# Antibody Fv design against an Enterocloster IraD/Gp25-like domain-containing protein

Target sequence: MDGQDYVLTIKGSPHAEKIRRSLTTLFDTRESSQPGDRDFGLSWQCLDEPPEVAESMMAMEIIRKVERYEPEAEVEDITYEYTDGKMVPHILITGKEGQNE

Starting Fv, with heavy (HC) and light (LC) chains each numbered sequentially: VH: EVQLQESGPSLVKPSQTLSLTCSVTGDSITSRSWSWIRKFPGNKLEYMGYIHQSGGTSYHPSLKSRISITRDTSKNQYYLQLNSVTTEDTATYYCARSNFDYWGQGTSVTVSS VL: DIVLTQSPATLSVTPGDSVSLSCRASQSVEIVIHWYQQKSHESPRLLIKYGKLKASGIPSRFSGSGSGTDFTLSINSVETEDFGMYFCQQSTEFPLTFGGGTKLEIK

A model of the two together, with the target as the first chain:
Amino acid sequence: MDGQDYVLTIKGSPHAEKIRRSLTTLFDTRESSQPGDRDFGLSWQCLDEPPEVAESMMAMEIIRKVERYEPEAEVEDITYEYTDGKMVPHILITGKEGQNE
Amino acid sequence: EVQLQESGPSLVKPSQTLSLTCSVTGDSITSRSWSWIRKFPGNKLEYMGYIHQSGGTSYHPSLKSRISITRDTSKNQYYLQLNSVTTEDTATYYCARSNFDYWGQGTSVTVSS
Amino acid sequence: DIVLTQSPATLSVTPGDSVSLSCRASQSVEIVIHWYQQKSHESPRLLIKYGKLKASGIPSRFSGSGSGTDFTLSINSVETEDFGMYFCQQSTEFPLTFGGGTKLEIK
Repeated sequence: MDGQDYVLTIKGSPHAEKIRRSLTTLFDTRESSQPGDRDFGLSWQCLDEPPEVAESMMAMEIIRKVERYEPEAEVEDITYEYTDGKMVPHILITGKEGQNE
Repeated sequence: EVQLQESGPSLVKPSQTLSLTCSVTGDSITSRSWSWIRKFPGNKLEYMGYIHQSGGTSYHPSLKSRISITRDTSKNQYYLQLNSVTTEDTATYYCARSNFDYWGQGTSVTVSS
Repeated sequence: DIVLTQSPATLSVTPGDSVSLSCRASQSVEIVIHWYQQKSHESPRLLIKYGKLKASGIPSRFSGSGSGTDFTLSINSVETEDFGMYFCQQSTEFPLTFGGGTKLEIK
């Protein structure tokens, strides 16, 4: 039951498939699991905190990692769904080129 | 559409227990955490605490000895109880979803003799 | 507890003016500042989350910036419906805390 750790929606980019592949790798990778870049991936440490703090820590991590590892994308929104006691972020991503209008 | 609505008494005497209800529609109270916040005269907002979707609670340290947040999942409602109130508990009380994207309309509570 | 100090306490402007509201934290909250609008006789309305992300349905004239301890809510070309109270709030640590508010009023 690990197939829904997050929901990723990408809009407003002609490079959506590239961005999706890049962000899927980023979000599916556990932080410190990449020998060449220990910061790559998500730590998921926020799951040990009270709910409101946990949501803030997860959002902060997602925003920072997208900014660092996918410069063609920007986080537009993060909302949360709780399924079977599991916090599932819904991450809305925009492509920077497609959002200048 | 998620909607929250507070209900309860508008006047409570000192030393009594303030009891408020939040009725939620458009979302299940077991799918989220739900909070109580109050606004004092003079526009000071205070976060009071929450109930987690699992049923666990956490409270502001200054209120921990006299606050209780509970729920009834069959009614899709959650509740605030604040014991031993004083005039300093006079405020508008809000219920809100945990990330504060949806708030109730607020209910004004006066603590007076 | 993290103290959030908002300034100015009151800001008097004419519709069409552009304004900035300040929120300063007593310790770093990184980017985790949320902004709310509260009009007279209404509940608070979430405007900005995580420093800069607009909440659903919020007009483009609202924007947020800052990180660490200093944060700004900007309103480009204030409209008559924008008058009211504005609060910042942090959620980096429990208990969650709010700023004292800035009242935006018509000059």

All structures and effects on binding described here came from computational prediction, not from experiments.

## CDR-L2 and the surrounding loops

Trial 1 combined HC Arg32→Trp, HC His52→Lys and LC Tyr50→Asp. Benchmarked against the parent, here the starting design, the variant ranked far lower for predicted binding and was dropped. In the parent, HC Arg32 hydrogen-bonded to the backbone of target Tyr80, HC His52 rested on target Pro51, and LC Tyr50 covered target Ser56, Ala59 and Ile63. The variant could not be placed reliably. Putting a charge against that largely nonpolar helical patch may have been costly.

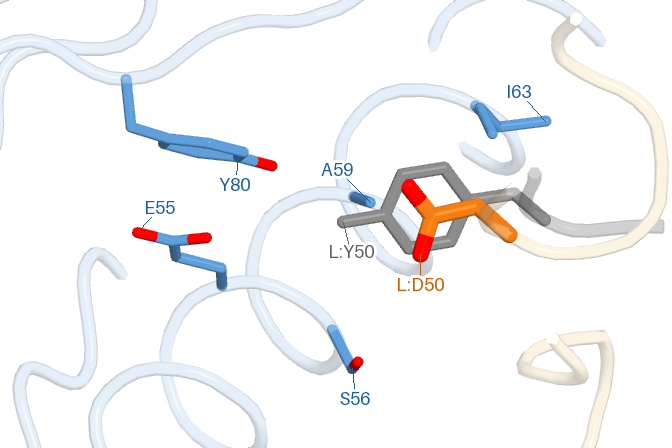
LC Tyr50→Asp near target Ser56, Ala59 and Ile63, with the old side chain in gray, the new one in orange and target residues in blue. Only one of the repeated predictions is pictured each time, with dashes for its possible hydrogen bonds; a bond that most other predictions lack is treated as absent in the text.

Trial 2 made HC Ser98→Val, HC Phe100→Leu and LC Val32→Ile. Relative to the parent, this variant was predicted to bind better, and it became the new parent. In CDR-H3, Ser98 had only grazed target Glu52 and Glu55, whereas valine packed against target Pro51, a suitable nonpolar partner. HC Leu100 brushed target Glu52, where phenylalanine had made no lasting contact, and LC Ile32 kept valine's contacts with target Ser56 and Met60.

Elsewhere, LC Glu30 gained a salt bridge to target Arg64, and HC Gln53 a hydrogen bond to the backbone of target Gly85. Hydrogen bonds from HC Ser35 to target Glu52 and from the LC Ser91 backbone to target Ser56 disappeared. No single change could be credited.

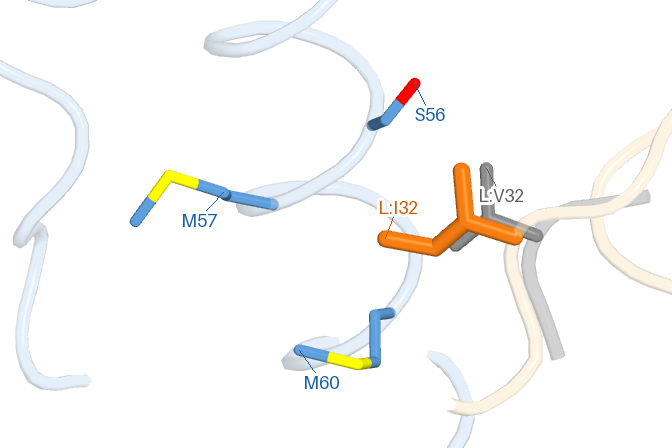
LC Val32→Ile beside target Ser56, Met57 and Met60.

Trial 3 introduced HC Ser31→Tyr, HC Ser33→Trp and LC Tyr50→Leu. With these changes, the complex was predicted to form far less readily, so the parent stayed. In CDR-H1, Tyr31 merely brushed target Tyr82, as serine had, while Trp33 kept the contact with target Pro51 and added Tyr82. LC Leu50 retained target Ala59 but traded Ser56 for Ile63. HC Gln53 lost its bond to target Gly85, and LC Leu53 left target Asp77. The added bulk may have shifted neighboring loops.

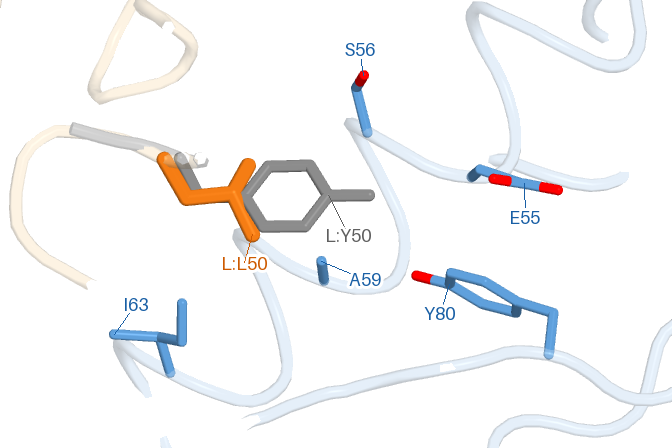
LC Tyr50→Leu near target Ser56, Ala59 and Ile63.

## CDR-H3 and target Glu52

Trial 4 tested HC Asn99→Gly alone. The change was likely an improvement in predicted binding and was carried forward. Asparagine had made only glancing contact with target Glu52 and Glu55, whereas glycine hydrogen-bonded to Glu52 through its backbone. Removing the side chain plausibly gave the loop the room or flexibility to offer a backbone NH to the carboxylate.

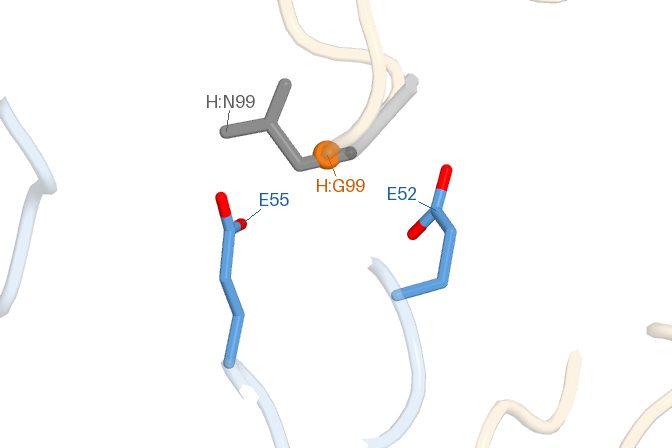
HC Asn99→Gly beside target Glu52 and Glu55.

Trial 5 combined HC Tyr50→Phe, HC Val98→Ile and LC Thr92→Pro. With these, the modelled complex seemed much more loosely bound, and they were discarded. HC Phe50 kept tyrosine's contact with target Pro50 but lost Pro51. HC Ile98 met target Pro51 and Glu52 just as valine had, and LC Pro92, like threonine, hardly reached target Val53. LC Ser91 stopped packing against target Glu52, perhaps because the adjacent proline constrained CDR-L3. These small differences did not fully explain so large a drop.

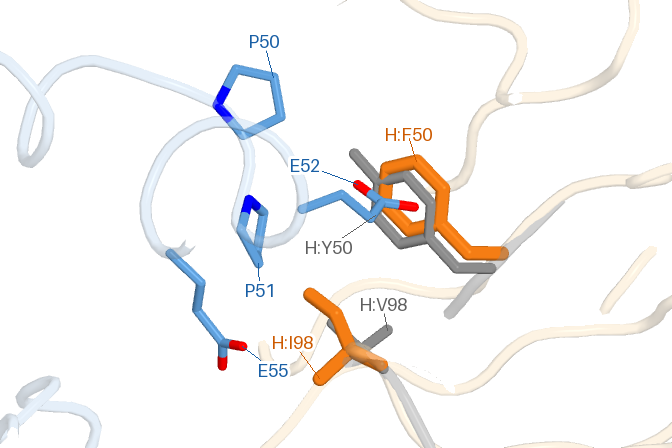
HC Val98→Ile and HC Tyr50→Phe near target Pro50, Pro51, Glu52 and Glu55.

## The light chain along the target helix

Trial 6 made LC Ile32→Trp, LC Ser91→Asn and LC Leu96→Gln. Relative to the parent, the set seemed to strongly disfavor complex formation in the prediction and was not kept. LC Trp32 added target Met57 and a hydrogen bond to the backbone of target Ser56, and LC Gln96 added a hydrogen bond to target Glu52. However, LC Asn91 lost serine's bond to target Ser56 and its packing on Glu52. LC Ile31 also left target Ile63, and HC Arg32 lost the salt bridge it made to target Glu81 in the parent. The new bonds apparently did not offset a disturbed fit.

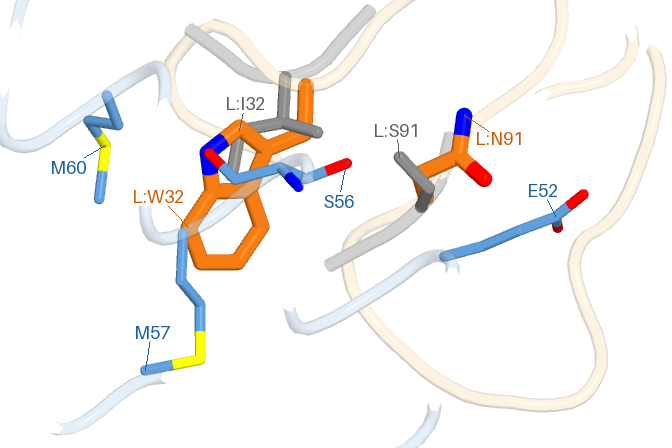
LC Ile32→Trp and LC Ser91→Asn near target Glu52, Ser56, Met57 and Met60.

Trial 7 introduced HC Ser33→Ile, LC Glu30→Met and LC Lys54→Tyr. Benchmarked against the parent, the variant ranked lower for predicted binding and was set aside. LC Met30 still lay against target Met60 but, being uncharged, could not keep the salt bridge to target Arg64. HC Ile33 added target Tyr82 to its Pro51 contact, while neighboring HC Arg32 lost target Glu81 and Tyr82. LC position 54 stayed peripheral. The lost charge pairs may have outweighed gains such as a backbone bond between HC Ser31 and target Tyr82.

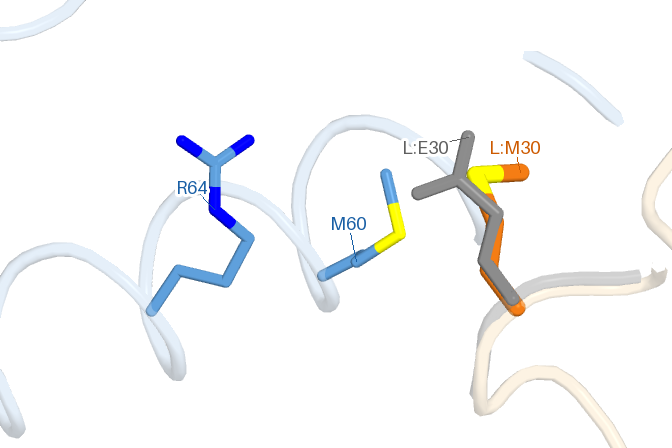
LC Glu30→Met beside target Met60 and Arg64.

Trial 8 combined HC Leu100→Asn, LC Tyr50→Ser and LC Leu53→Gln. Relative to the parent, this variant was expected to bind much worse, and it was dropped. HC Leu100 had only skimmed target Glu52, but in CDR-L2, Tyr50 had covered target Ser56 and Ala59, and Leu53 had packed against target Ile63, Val75 and Asp77. No dependable arrangement emerged for the variant. Serine and glutamine presumably offered too little nonpolar surface where the target's helix meets its strand.

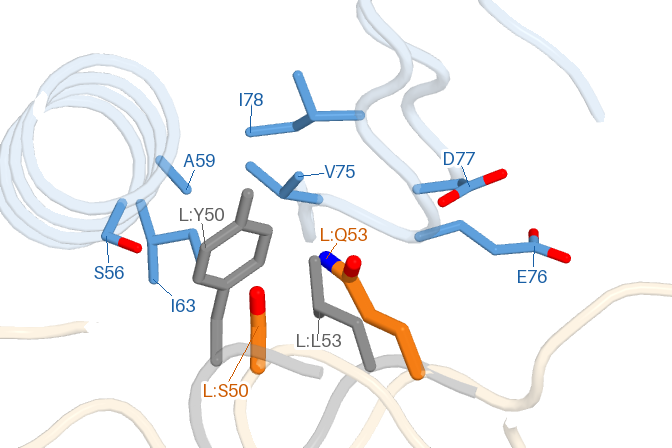
LC Leu53→Gln and LC Tyr50→Ser near target Ser56, Ala59, Ile63, Val75 and Asp77.

## The target strand and the Pro50–Glu52 region

Trial 9 made HC Arg32→Thr, HC Tyr50→Asp and HC Gly99→Ser. After these changes, the complex was predicted to form about as readily, and the parent was retained. HC Thr32 kept target Tyr82 but gave up arginine's bonds to target Tyr80 and Glu81. HC Asp50 abandoned target Pro50 and Pro51 and sat near the like-charged Glu52, while HC Ser99 lost glycine's backbone bond. New hydrogen bonds, from HC Ser31 to target Tyr82 and from HC Ser58 to target Glu52, may have compensated, but the contacts did not readily explain the tie.

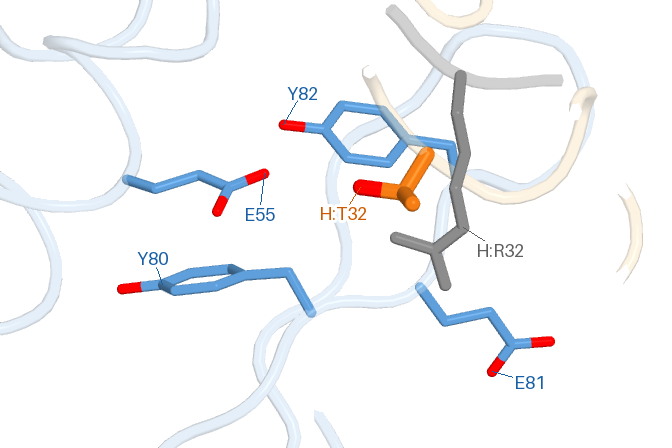
HC Arg32→Thr near target Tyr80, Glu81 and Tyr82.

Trial 10 introduced LC Ser91→Phe, LC Thr92→Val and LC Leu96→Tyr. Together they were likely a major setback for predicted binding and were discarded. LC Phe91 still packed against target Glu52 but had no hydroxyl to bond to target Ser56. LC Tyr96 met target Val53 instead of Glu52, and LC Val92 made no stable contact. HC Arg32 switched its salt bridge from target Glu81 to Glu55, suggesting that the aromatic rings had nudged the target out of position.

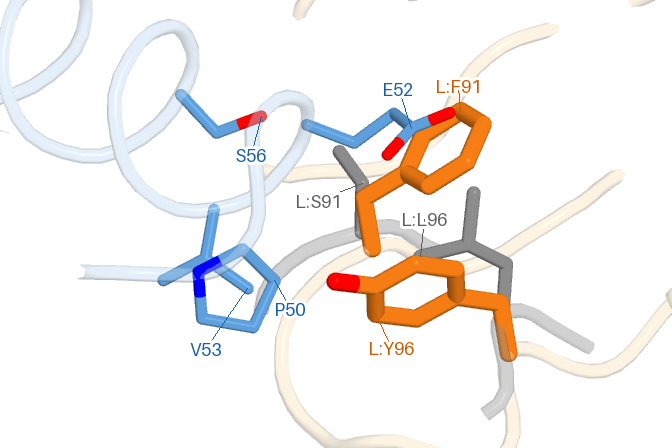
LC Ser91→Phe and LC Leu96→Tyr near target Glu52, Val53 and Ser56.

Trial 11 tested HC Arg32→His alone. With histidine, the modelled complex seemed more loosely bound, so arginine stayed. Arginine had bonded to the backbone of target Tyr80, paired with Glu81 and packed against Tyr82. The shorter, mostly neutral histidine only grazed the two tyrosines, although HC Gln53 picked up contact with target Tyr82. Reach and charge probably helped here, though the tie with threonine in trial 9 suggested that other changes could make up for them.

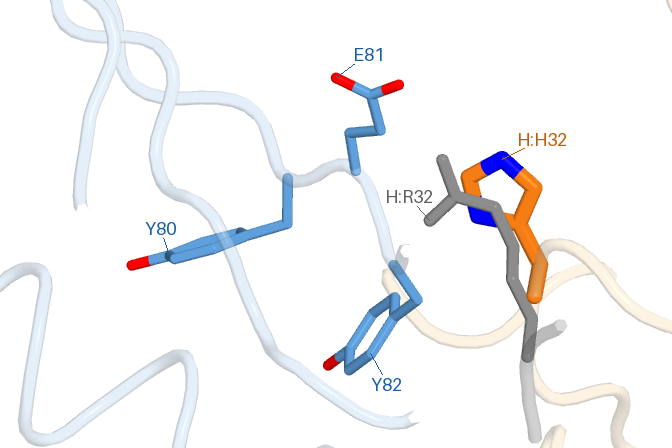
HC Arg32→His beside target Tyr80, Glu81 and Tyr82.

Trial 12 combined HC Tyr50→Trp, LC Ser91→Ala and LC Leu96→Pro. Relative to the parent, they seemed to greatly disfavor predicted complex formation and were not kept. HC Trp50 retained target Pro50 but exchanged Pro51 for Glu52. LC Ala91 bonded to target Ser56 through its backbone in place of the hydroxyl, and both it and LC Pro96 ceased packing against target Glu52. CDR-L3's weaker coverage of that glutamate may have contributed.

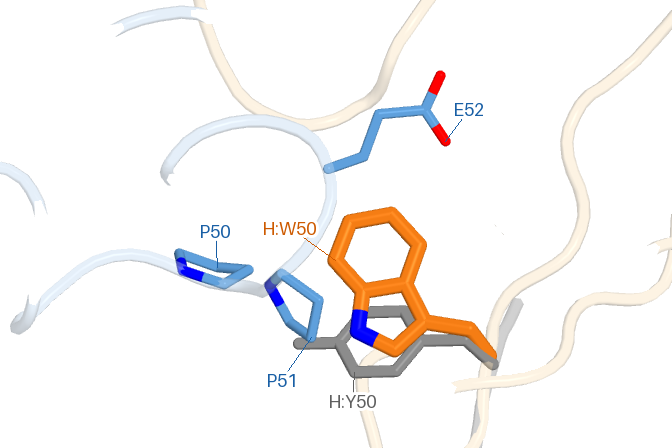
HC Tyr50→Trp near target Pro50, Pro51 and Glu52.

Trial 13 made HC Val98→Tyr, HC Gly99→Arg and LC Tyr50→Leu. Benchmarked against the parent, the variant ranked far lower for predicted binding and was dropped. The parent's HC Val98 and Gly99 had fitted closely against target Pro51 and Glu52, and LC Tyr50 against target Ser56 and Ala59. The variant's placement was too uncertain to read contacts from. Arginine might seem a natural partner for Glu52, but bulky neighbors in CDR-H3 could have crowded the site.

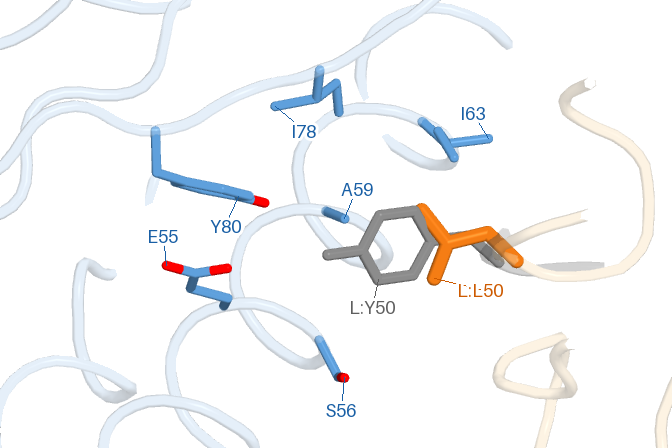
LC Tyr50→Leu near target Glu55, Ser56, Ala59 and Ile63.

Trial 14 introduced HC Arg32→Leu, HC Arg97→His and HC Val98→Tyr. Relative to the parent, this variant was predicted to bind far worse, and it was discarded. HC Tyr98 kept valine's contacts and added hydrogen bonds to target Glu55 and Tyr82. However, HC Leu32 lost arginine's hold on the strand, and HC His97 lost a faint contact with target Glu52. HC Ser33, Tyr50 and Gln53 also lost contacts with target Pro51, Pro50 and Gly85, respectively. The large ring may have displaced its neighbors, and removing the arginines probably weakened the modelled attraction to this acidic surface.

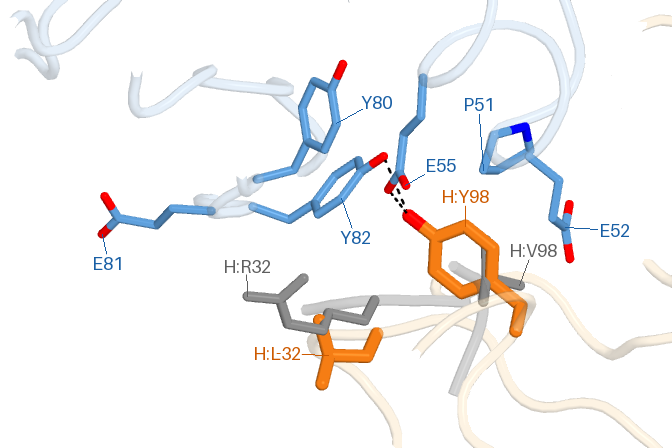
HC Val98→Tyr and HC Arg32→Leu near target Pro51, Glu52, Glu55, Tyr80, Glu81 and Tyr82.

## CDR-L3 near target Val53 and Met57

Trial 15 combined HC Ser58→Gly, LC Thr92→Phe and LC Leu96→Val. With these changes, the complex was predicted to form more readily, and the variant became the parent. LC Thr92 had scarcely reached target Val53, whereas phenylalanine packed against target Met57, whose flexible, sulfur-containing side chain suits an aromatic ring. LC Val96 preserved the contact with target Glu52, and neither residue at HC position 58 engaged the target. LC Tyr50 also gained target Ile63, and HC Gln53 gained target Tyr82. The methionine contact was a plausible contributor, but was not tested alone.

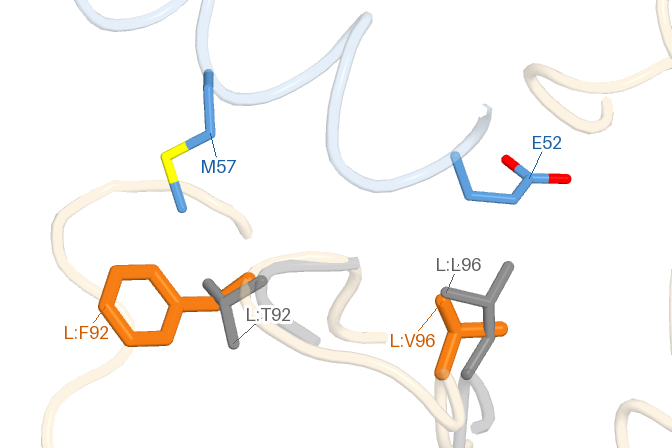
LC Leu96→Val and LC Thr92→Phe near target Glu52 and Met57.

Trial 16 tested LC Glu93→Ser alone. It was likely a wash for predicted binding, and glutamate was retained. Both side chains only skimmed target Val53, so charge and length apparently mattered little at this peripheral position.

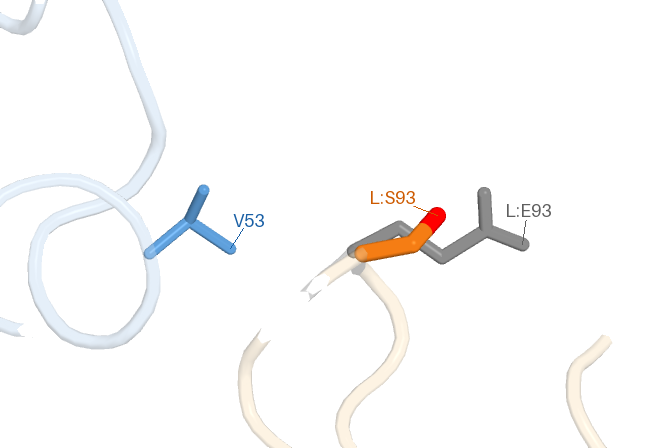
LC Glu93→Ser beside target Val53.

## The assembled interface

The best design came from trial 15. It carried HC Ser58→Gly, Ser98→Val, Asn99→Gly and Phe100→Leu, plus LC Val32→Ile, Thr92→Phe and Leu96→Val. It was predicted to bind far better than the starting design, with a confidently modelled interface.

Final sequence: VH: EVQLQESGPSLVKPSQTLSLTCSVTGDSITSRSWSWIRKFPGNKLEYMGYIHQSGGTGYHPSLKSRISITRDTSKNQYYLQLNSVTTEDTATYYCARVGLDYWGQGTSVTVSS VL: DIVLTQSPATLSVTPGDSVSLSCRASQSVEIIIHWYQQKSHESPRLLIKYGKLKASGIPSRFSGSGSGTDFTLSINSVETEDFGMYFCQQSFEFPVTFGGGTKLEIK

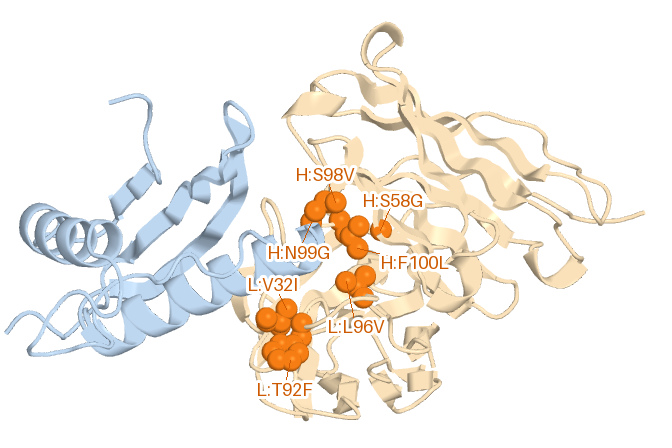
The whole final complex, with the target in pale blue, the binder in pale orange and side chains that differ from the start as orange spheres.

Around target Pro51 and Glu52, the predictions favored compact residues: valine at HC 98 and LC 96, leucine at HC 100, and glycine at HC 99, the only gain traced to a single change. HC Tyr47 hydrogen-bonded to target Glu52, and HC Tyr50 covered the target prolines, although one variant tolerated its loss.

Along the target helix, they favored nonpolar or aromatic side chains at LC Ile31, Ile32, Tyr50, Leu53 and Phe92, covering target Met57, Ala59, Met60 and Ile63, with the small LC Ser91 hydroxyl bonded to target Ser56. Around this core, they favored complementary charges: HC Arg32 with target Glu81, LC Glu30 with target Arg64, and the untested LC Lys49 with target Asp77.

The predictions argued against replacing LC Tyr50 or Ser91, enlarging HC 33 or Val98, and putting proline in CDR-L3, though all of these were tested only alongside other changes. Overall, they favored adding contacts while preserving the existing fit, since bulky residues that gained contacts locally often coincided with losses elsewhere.